User: A phenylalanine between a proline and a methionine marks the site where this antibody Fv is modelled on its target, a secreted protein.

Target: MKRIGLLIAALAAFHATASSPQAWAESERAMRAACLKASGLKNARVEGDIIHYGDDVGYSALFIGGRYPQPFMKNQPGRELCLYQRATQKAAVQAMEGD

Starting design: VH: QVQLVQSGAEVKKPGSSVKVSCKASGYTFTDDFISWVRQAPGQGLEYLGIIDPDDGDINYNEKFKGRVTITADKSTSTAYMELSSLRSEDTAVYYCARDNLDEKGIGEGMDVWGQGTMVTVSS VL: DVVMTQSPLSLPVTLGQPASISCRSSQSLLFLGGTTLLYWFQQRPGQSPRRLIYKVSNRASGVPDRFSGSGSGTDFTLKISRVEAEDVGVYYCMQLTTPPFTFGQGTKLEIK

Modelled complex:
């Protein structure tokens, strides 16, 4: 067995890619929770699947749907893009243009 | 000329209420929001809440939850702010301000301010 | 709540010299359409606040061109190219991106 080869492939701090299905599920739950915590929308919900970028970019993304809390937006539906930096486990959101 | 004229200064005892009026003129009252902001002596500005006079829709700063009531009367083009259960720390100048909207309905800030109403709460 | 932090809080300036006031938000103020909901107000002694700058860099009507605003994200600046006696007062930044709407602490500009 070529464990040295696997360790070299894993040295890019990507043990999550070699991790169990449980570790992947926990990582995605952490991302969803971080994104929802960062959201500026009322009744925020994750919409659609997580989008993973390669380790050279180091981010994952998802969309959040909900309602705008700003009074002048009159409770209109809104969407946000959440970027999740995997190395730091930090999420940032940005409101998306609608109308 | 757009103008917001507020009611006069008030001296109140702790535990009582105060209601400040803000009469708008020079524009269509229902076109823009009215915000309320206060300033304690020698201190900065603090947001209390905002009303859409067209439908009466309101957002309050949760810091003042349960003590602040904001209303608008379309027939007189007048907004009101009532603060109940007054404490000495509520001593401040209370301002109304027009919060005009851009073409997308997004606030462009408080472009016109009333002259302010001094409310003094003392034993 | 979004915290708005101004620097400096006291700004003595020689008449005719430039002044610069910093405002930093605890989170991004970027909103729809690439619009950043950051505003500047001037309060002269004994007067109501007056809007100077809306949406980062747009001067309000009647505001002299010696006032300019700049910045993005969380870091913003109000500049006065040449301070005049009428500029004495307290300057506030404010954000509208996240309720409740919040102001900076104020920067008191004085002529020394």
């Amino acid at each position: 067995m070529k464990r040295i080869g696997l360790l070299i492939a894993a040295l890019a701090a990507f043990h999550a890619t070699a991790s169990s299905p449980q570790a992947w599920a926990e990582s995605e739950r952490a991302m969803r929770a971080a994104c929802l915590k960062a959201s500026g929308l009322k009744n925020a919900r994750v919409e659609g699947d997580i989008i993973h970028y390669g380790d050279d970019v180091g981010y994952s993304a998802l969309f959040i749907g909900g309602r705008y809390p700003q009074p002048f937006m009159k409770n209109q539906p809104g969407r946000e893009l959440c970027l999740y930096q995997r190395a730091t486990q930090k999420a940032a959101v940005q409101a998306m243009e609608g109308d | 000329q757009v103008q917001l004229v507020q009611s006069g200064a008030e001296v109140k005892k702790p535990g009582s209420s105060v209601k400040v009026s803000c009469k708008a003129s020079g524009y269509t009252f229902t076109d823009d929001f009215i915000s309320w902001v206060r300033q304690a002596p020698g201190q900065g500005l603090e947001y209390l809440g905002i009303i859409d006079p067209d439908d009466g829709d309101i957002n309050y700063n949760e810091k003042f939850k349960g003590r602040v009531t904001i209303t608008a009367d379309k027939s007189t083009s007048t907004a009101y702010m009532e603060l109940s259960s007054l404490r000495s720390e509520d001593t401040a100048v209370y301002y109304c301000a027009r919060d005009n909207l851009d073409e997308k309905g997004i606030g462009e800030g408080m472009d016109v301010w009333g002259q302010g109403t001094m409310v003094t709460v003392s034993s | 709540d979004v915290v708005m932090t101004q620097s400096p809080l006291s700004l003595p300036v020689t008449l005719g010299q430039p002044a610069s006031i910093s405002c930093r938000s605890s989170q991004s103020l970027l909103f729809l359409g690439g619009t950043t909901l950051l505003y500047w107000f001037q309060q002269r002694p004994g007067q109501s606040p007056r809007r100077l700058i809306y949406k980062v860099s747009n001067r309000a009507s009647g505001v002299p061109d010696r006032f300019s605003g700049s910045g993005s994200g969380t870091d913003f600046t109000l500049k006065i190219s040449r301070v005049e006696a009428e500029d004495v007062g307290v300057y506030y930044c404010m954000q509208l991106t996240t309720p409740p709407f919040t102001f900076g602490q104020g920067t008191k500009l004085e002529i020394k």

How do they meet?

Reply: That residue is target F72. Binder residues carry HC or LC, for heavy or light chain, and unlabelled residues are the target's; numbering is sequential along each chain. Both chains surround helical P71 and F72, while HC D52, D55 and D57 form salt bridges with target K74. The first LC binding loop lies along target Q94 to E97. All structures and outcomes here are computed, not measured.

User: The first trial makes HC F33V, HC N59I and LC S28T. True or false: predicted binding is less tight than the starting design's.

Reply: True, it is predicted to bind less tightly. Originally, HC F33 rests against P71 and F72, HC N59 touches P71, and LC S28 has no stable contact. The variant cannot be placed reliably. Losing the aromatic ring may matter, but the replacements are not separated.

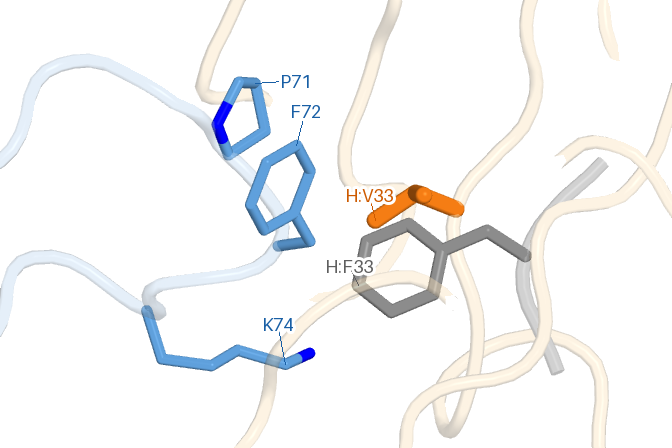
HC F33V beside target P71, F72 and K74, with the old side chain gray, the new one orange and target residues blue. In every panel, a dashed line is a polar contact in that particular model; only those that persist from model to model count as bonds in the text.

User: Is the variant with HC D55K, LC L32D and LC G33K a stronger predicted binder?

Reply: No, it is predicted to be weaker. Beforehand, HC D55 pairs with K74, LC L32 nestles among Y68, A95, M96 and E97, and LC G33 makes a backbone hydrogen bond to E97. No dependable arrangement emerges afterward. Repulsion between HC K55 and target K74, or LC D32 and target E97, is plausible.

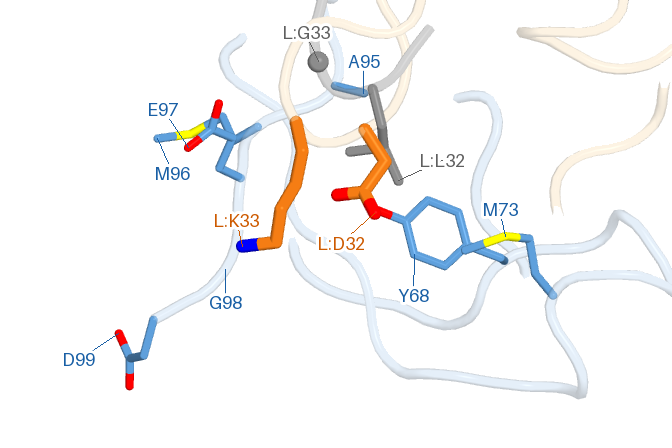
LC L32D and LC G33K near target Y68, M73, A95, M96 and E97.

User: Will HC G105Y with LC L37Y let the modelled binder engage more strongly?

Reply: No, less strongly in the prediction. Both original residues only graze F72, and the new contacts are uncertain. The larger tyrosines may crowd that area.

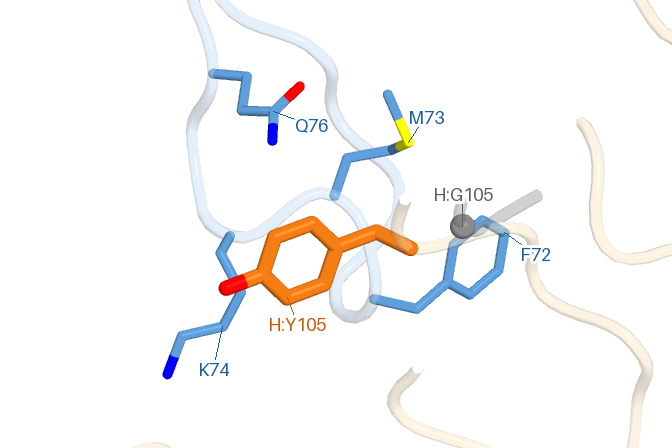
HC G105Y near target F72, M73, K74 and Q76.

User: True or false: HC N100D with LC L30K loosens predicted binding.

Reply: False; computed binding is roughly equal. HC position 100 has no consistent contact either way, and LC K30 gives up the leucine's packing against Q94, suggesting that contact is dispensable here. The start remains the working design.

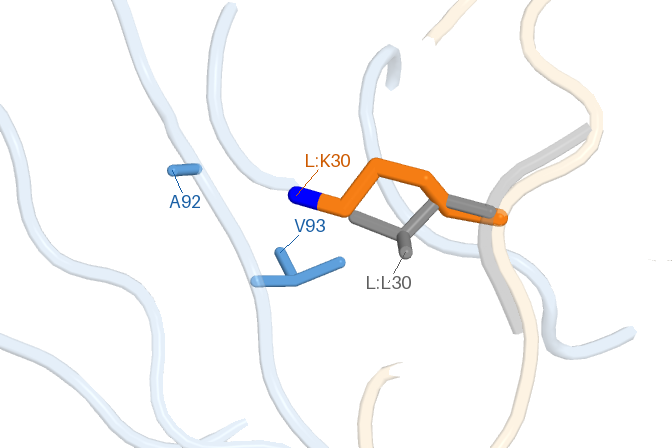
LC L30K near target A92 and V93, with the old binder overlaid on the new pose.

User: Is the LC L32I variant expected to bind more strongly?

Reply: No, it is expected to bind about as well. Isoleucine keeps leucine's contacts with Y68, A95 and E97 but loses M96. Either branched hydrocarbon seems to suit this patch, and leucine stays.

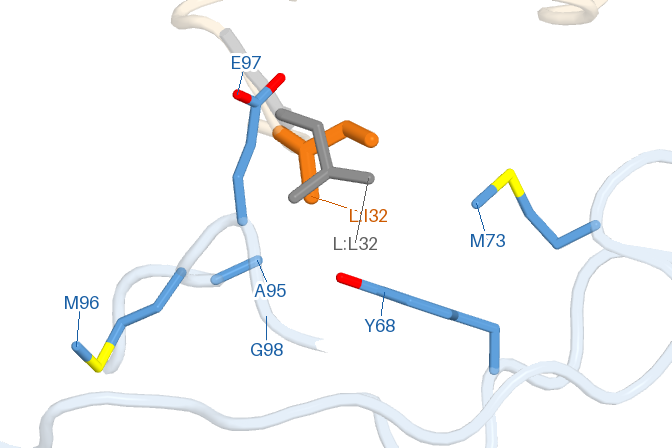
LC L32I among target Y68, M73, A95, M96 and E97.

User: Will HC F33K strengthen predicted engagement?

Reply: No, predicted engagement weakens. The phenylalanine covers P71 and F72, whereas the lysine variant has no trustworthy placement. A flexible, charged side chain is probably a poor partner for those nonpolar rings.

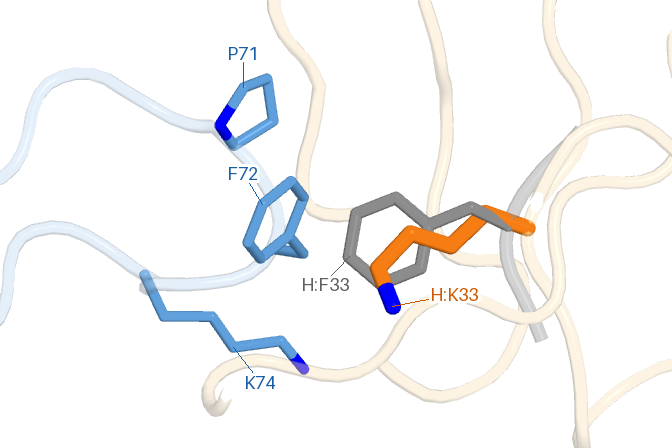
HC F33K beside target P71, F72 and K74.

User: True or false: the LC P99L variant is predicted to bind less tightly than the working design.

Reply: True, the prediction is less tight binding. LC P99 sits against P69 and Q70; where leucine would sit is unresolved. The replacement may alter the loop's shape or fit awkwardly there.

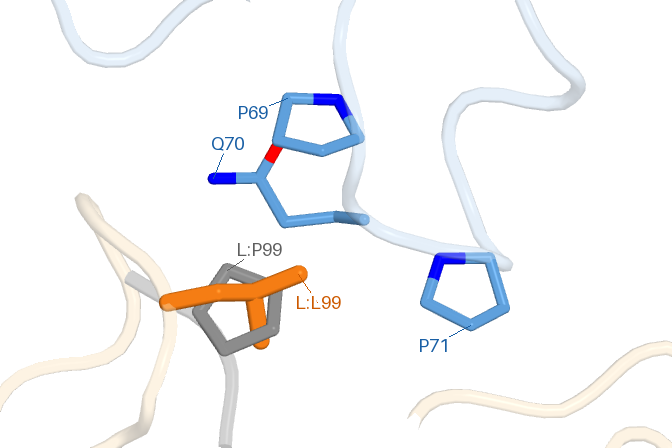
LC P99L beside target P69, Q70 and P71.

User: Does LC G33H with LC P99I make a stronger predicted binder?

Reply: No, it is modelled to bind about as well, so neither is kept. LC H33 preserves the backbone bond to E97, and LC I99 still meets P69 and Q70. Elsewhere, LC L30 gains a backbone bond to Q94 and LC F101 trades P71 for Q70, while HC D57 loses K74 and LC F31 loses Q70. Proline is apparently replaceable in this combination.

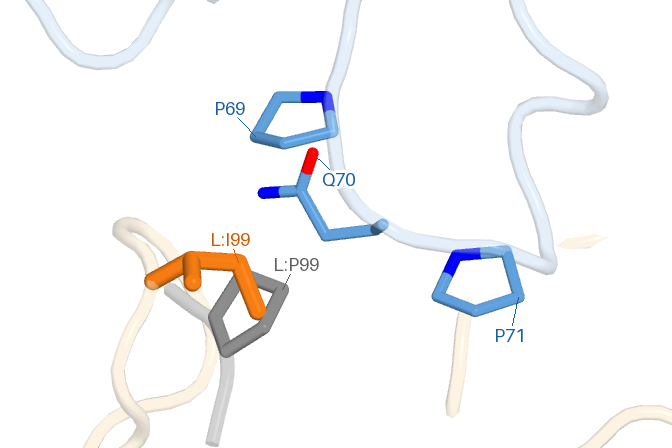
LC P99I beside target P69, Q70 and P71.

User: Will LC G33K with LC T97M let the modelled binder engage more strongly?

Reply: Yes, far more strongly by prediction, and both enter the working design. LC K33 keeps the backbone bond to E97 and adds packing against it, perhaps helped by opposite charges. LC M97 retains threonine's backbone bond to Q70, while LC P99 loses touch with Q70. This trial alone cannot divide the credit.

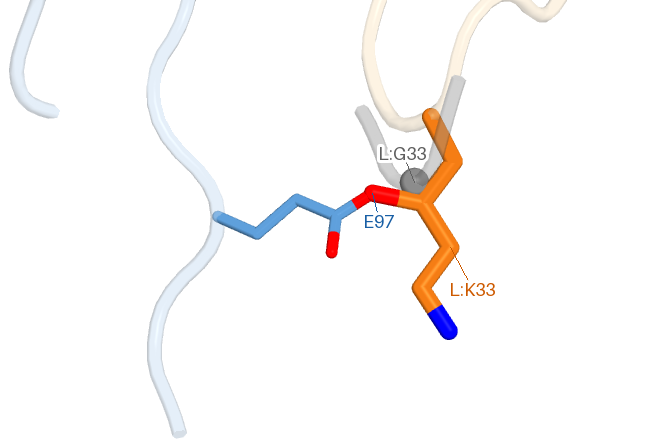
LC G33K beside target E97.

User: True or false: LC K33Y loosens predicted binding.

Reply: False; predicted binding tightens, and tyrosine is carried forward. It lies against E97 without lysine's backbone bond. Meanwhile LC F31 reaches A95, LC L32 settles against Y68, and LC P99 regains Q70. A broad ring may seat the loop better, and positive charge appears unnecessary.

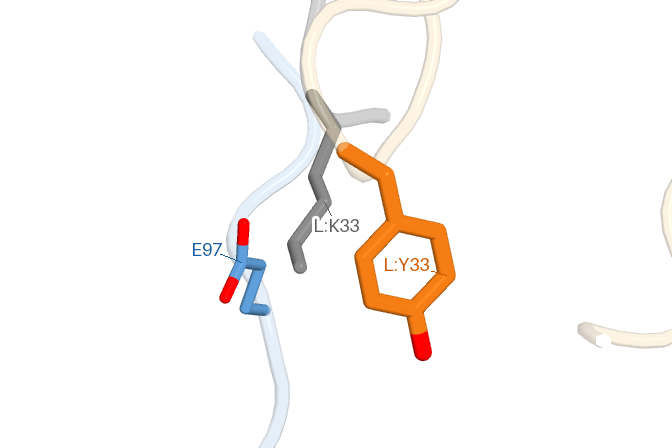
LC K33Y beside target E97.

User: Is the LC M97T variant a stronger predicted binder?

Reply: No, it is predicted to be much weaker, so methionine stays. Both residues make the backbone bond to Q70. With threonine, LC F31 and LC F101 gain contact with F72, but HC L101 loses F72 and LC F31 loses A95. This isolates methionine's importance, though its own contacts do not explain it; it may position neighbouring loops.

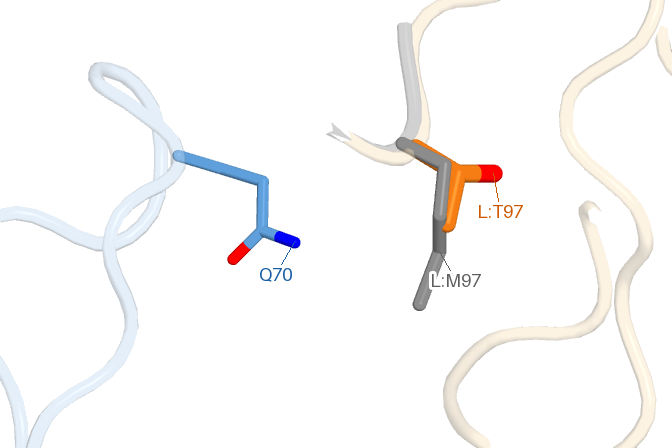
LC M97T beside target Q70.

User: Will HC I50V, HC D99F and LC L32I together strengthen predicted engagement?

Reply: Yes, computed engagement is stronger, and all three join the working design. HC V50 still touches P71, and LC I32 keeps leucine's partners. HC F99 presses against F72, where aspartate had no lasting contact. LC L96 and LC F101 also gain F72, while HC I106 loses it and HC F33 loses P71. Aromatic enclosure of F72 is a plausible cause, though HC D99F is not tested alone.

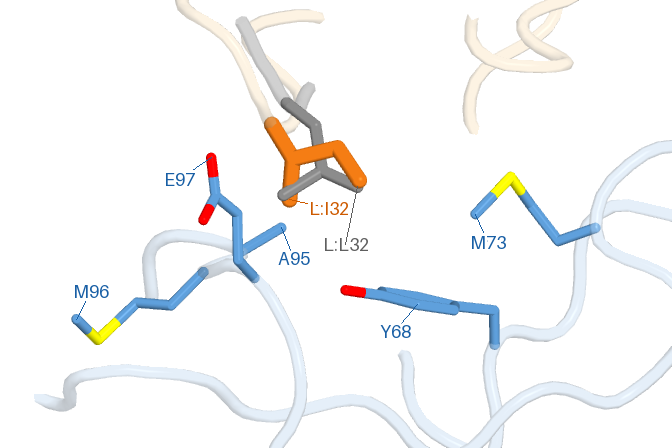
LC L32I among target Y68, M73, A95, M96 and E97.

User: True or false: combining HC G105E, LC F31H and LC L96F loosens predicted binding.

Reply: True, it is predicted to bind far less tightly. LC F31 spans Y68, Q70, M73 and A95, but the smaller, more polar histidine holds only Y68. LC F96 merely brushes Q70 and F72, losing leucine's packing against F72, and HC E105, like glycine, scarcely reaches that ring. LC F101 loses F72 too, although HC I106 regains it and HC F33 regains P71. Poorer nonpolar packing may be responsible, but no single replacement can be blamed.

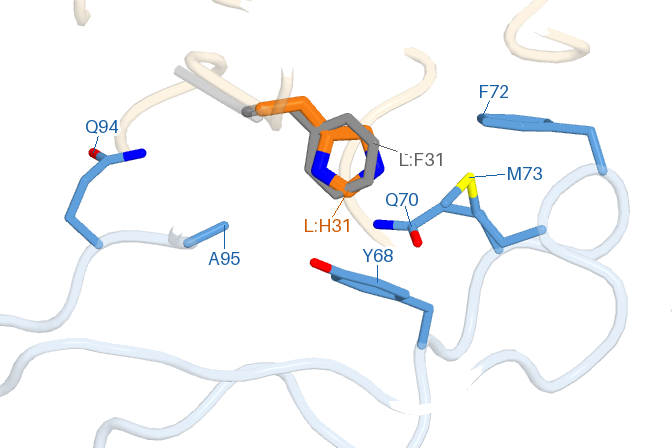
LC F31H among target Y68, Q70, F72, M73, Q94 and A95.

User: Is the HC N59D variant expected to be a stronger binder?

Reply: No, it is expected to bind about as well, and asparagine stays. Both similarly shaped residues touch P71, so the added charge seems to matter little.

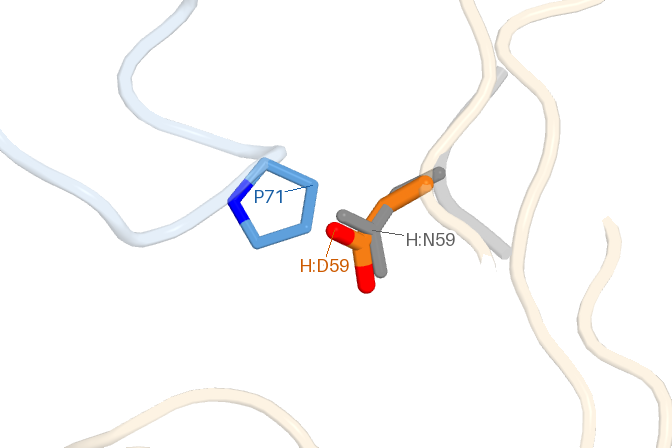
HC N59D beside target P71.

User: Will HC I106Y with LC I32F let the modelled binder engage more strongly?

Reply: No, less strongly in the prediction. HC I106 only skims F72 and M73, whereas tyrosine lies against both and hydrogen-bonds to E97. LC F32 adds M73 to isoleucine's partners. HC K104 gains a salt bridge to E97, HC F33 regains P71, and LC F31 takes over from LC L30 in making a backbone bond to Q94. However, LC F31 loses A95 and LC L96 loses F72. The contacts do not readily explain the decline; the bulkier rings may disturb the surrounding fit.

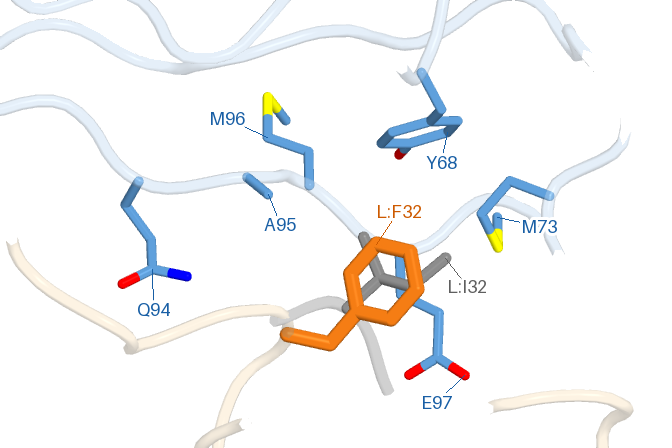
LC I32F among target Y68, M73, Q94, A95, M96 and E97.

User: Which design comes out best overall?

Reply: The working design carrying HC I50V, HC D99F, LC L32I, LC G33Y and LC T97M. It is predicted to bind far better than the start, with moderate confidence in its interface.

Final design: VH: QVQLVQSGAEVKKPGSSVKVSCKASGYTFTDDFISWVRQAPGQGLEYLGVIDPDDGDINYNEKFKGRVTITADKSTSTAYMELSSLRSEDTAVYYCARFNLDEKGIGEGMDVWGQGTMVTVSS VL: DVVMTQSPLSLPVTLGQPASISCRSSQSLLFIYGTTLLYWFQQRPGQSPRRLIYKVSNRASGVPDRFSGSGSGTDFTLKISRVEAEDVGVYYCMQLMTPPFTFGQGTKLEIK

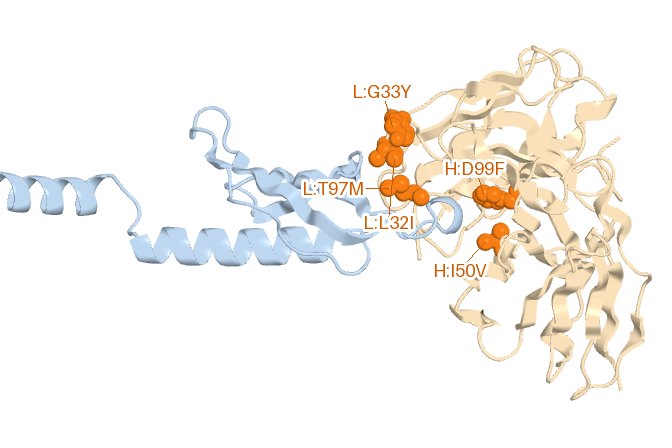
The whole final complex, with the target pale blue, the binder pale orange and side chains that differ from the start as orange spheres.

User: What does this target want from a binder?

Reply: The predictions favor a nonpolar enclosure for target P71 and F72, built from aromatic HC F33, HC F99 and LC F101 alongside aliphatic HC V50, HC L101 and LC L96. Acidic HC D52, D55 and D57 complement target K74.

Along target Y68 and Q94 to E97, they favor phenylalanine at LC 31, leucine or isoleucine at LC 32, and tyrosine at LC 33. Near target Q70, methionine is much preferred to threonine at LC 97, with LC P99 packing alongside.

They disfavor lysine at HC 33 and leucine at LC 99. Combined replacements also caution, less conclusively, against reversing the charge at HC 55, making LC 31 or LC 32 polar, and adding bulk at HC 105, HC 106, LC 32, LC 37 or LC 96, even where that bulk creates new contacts.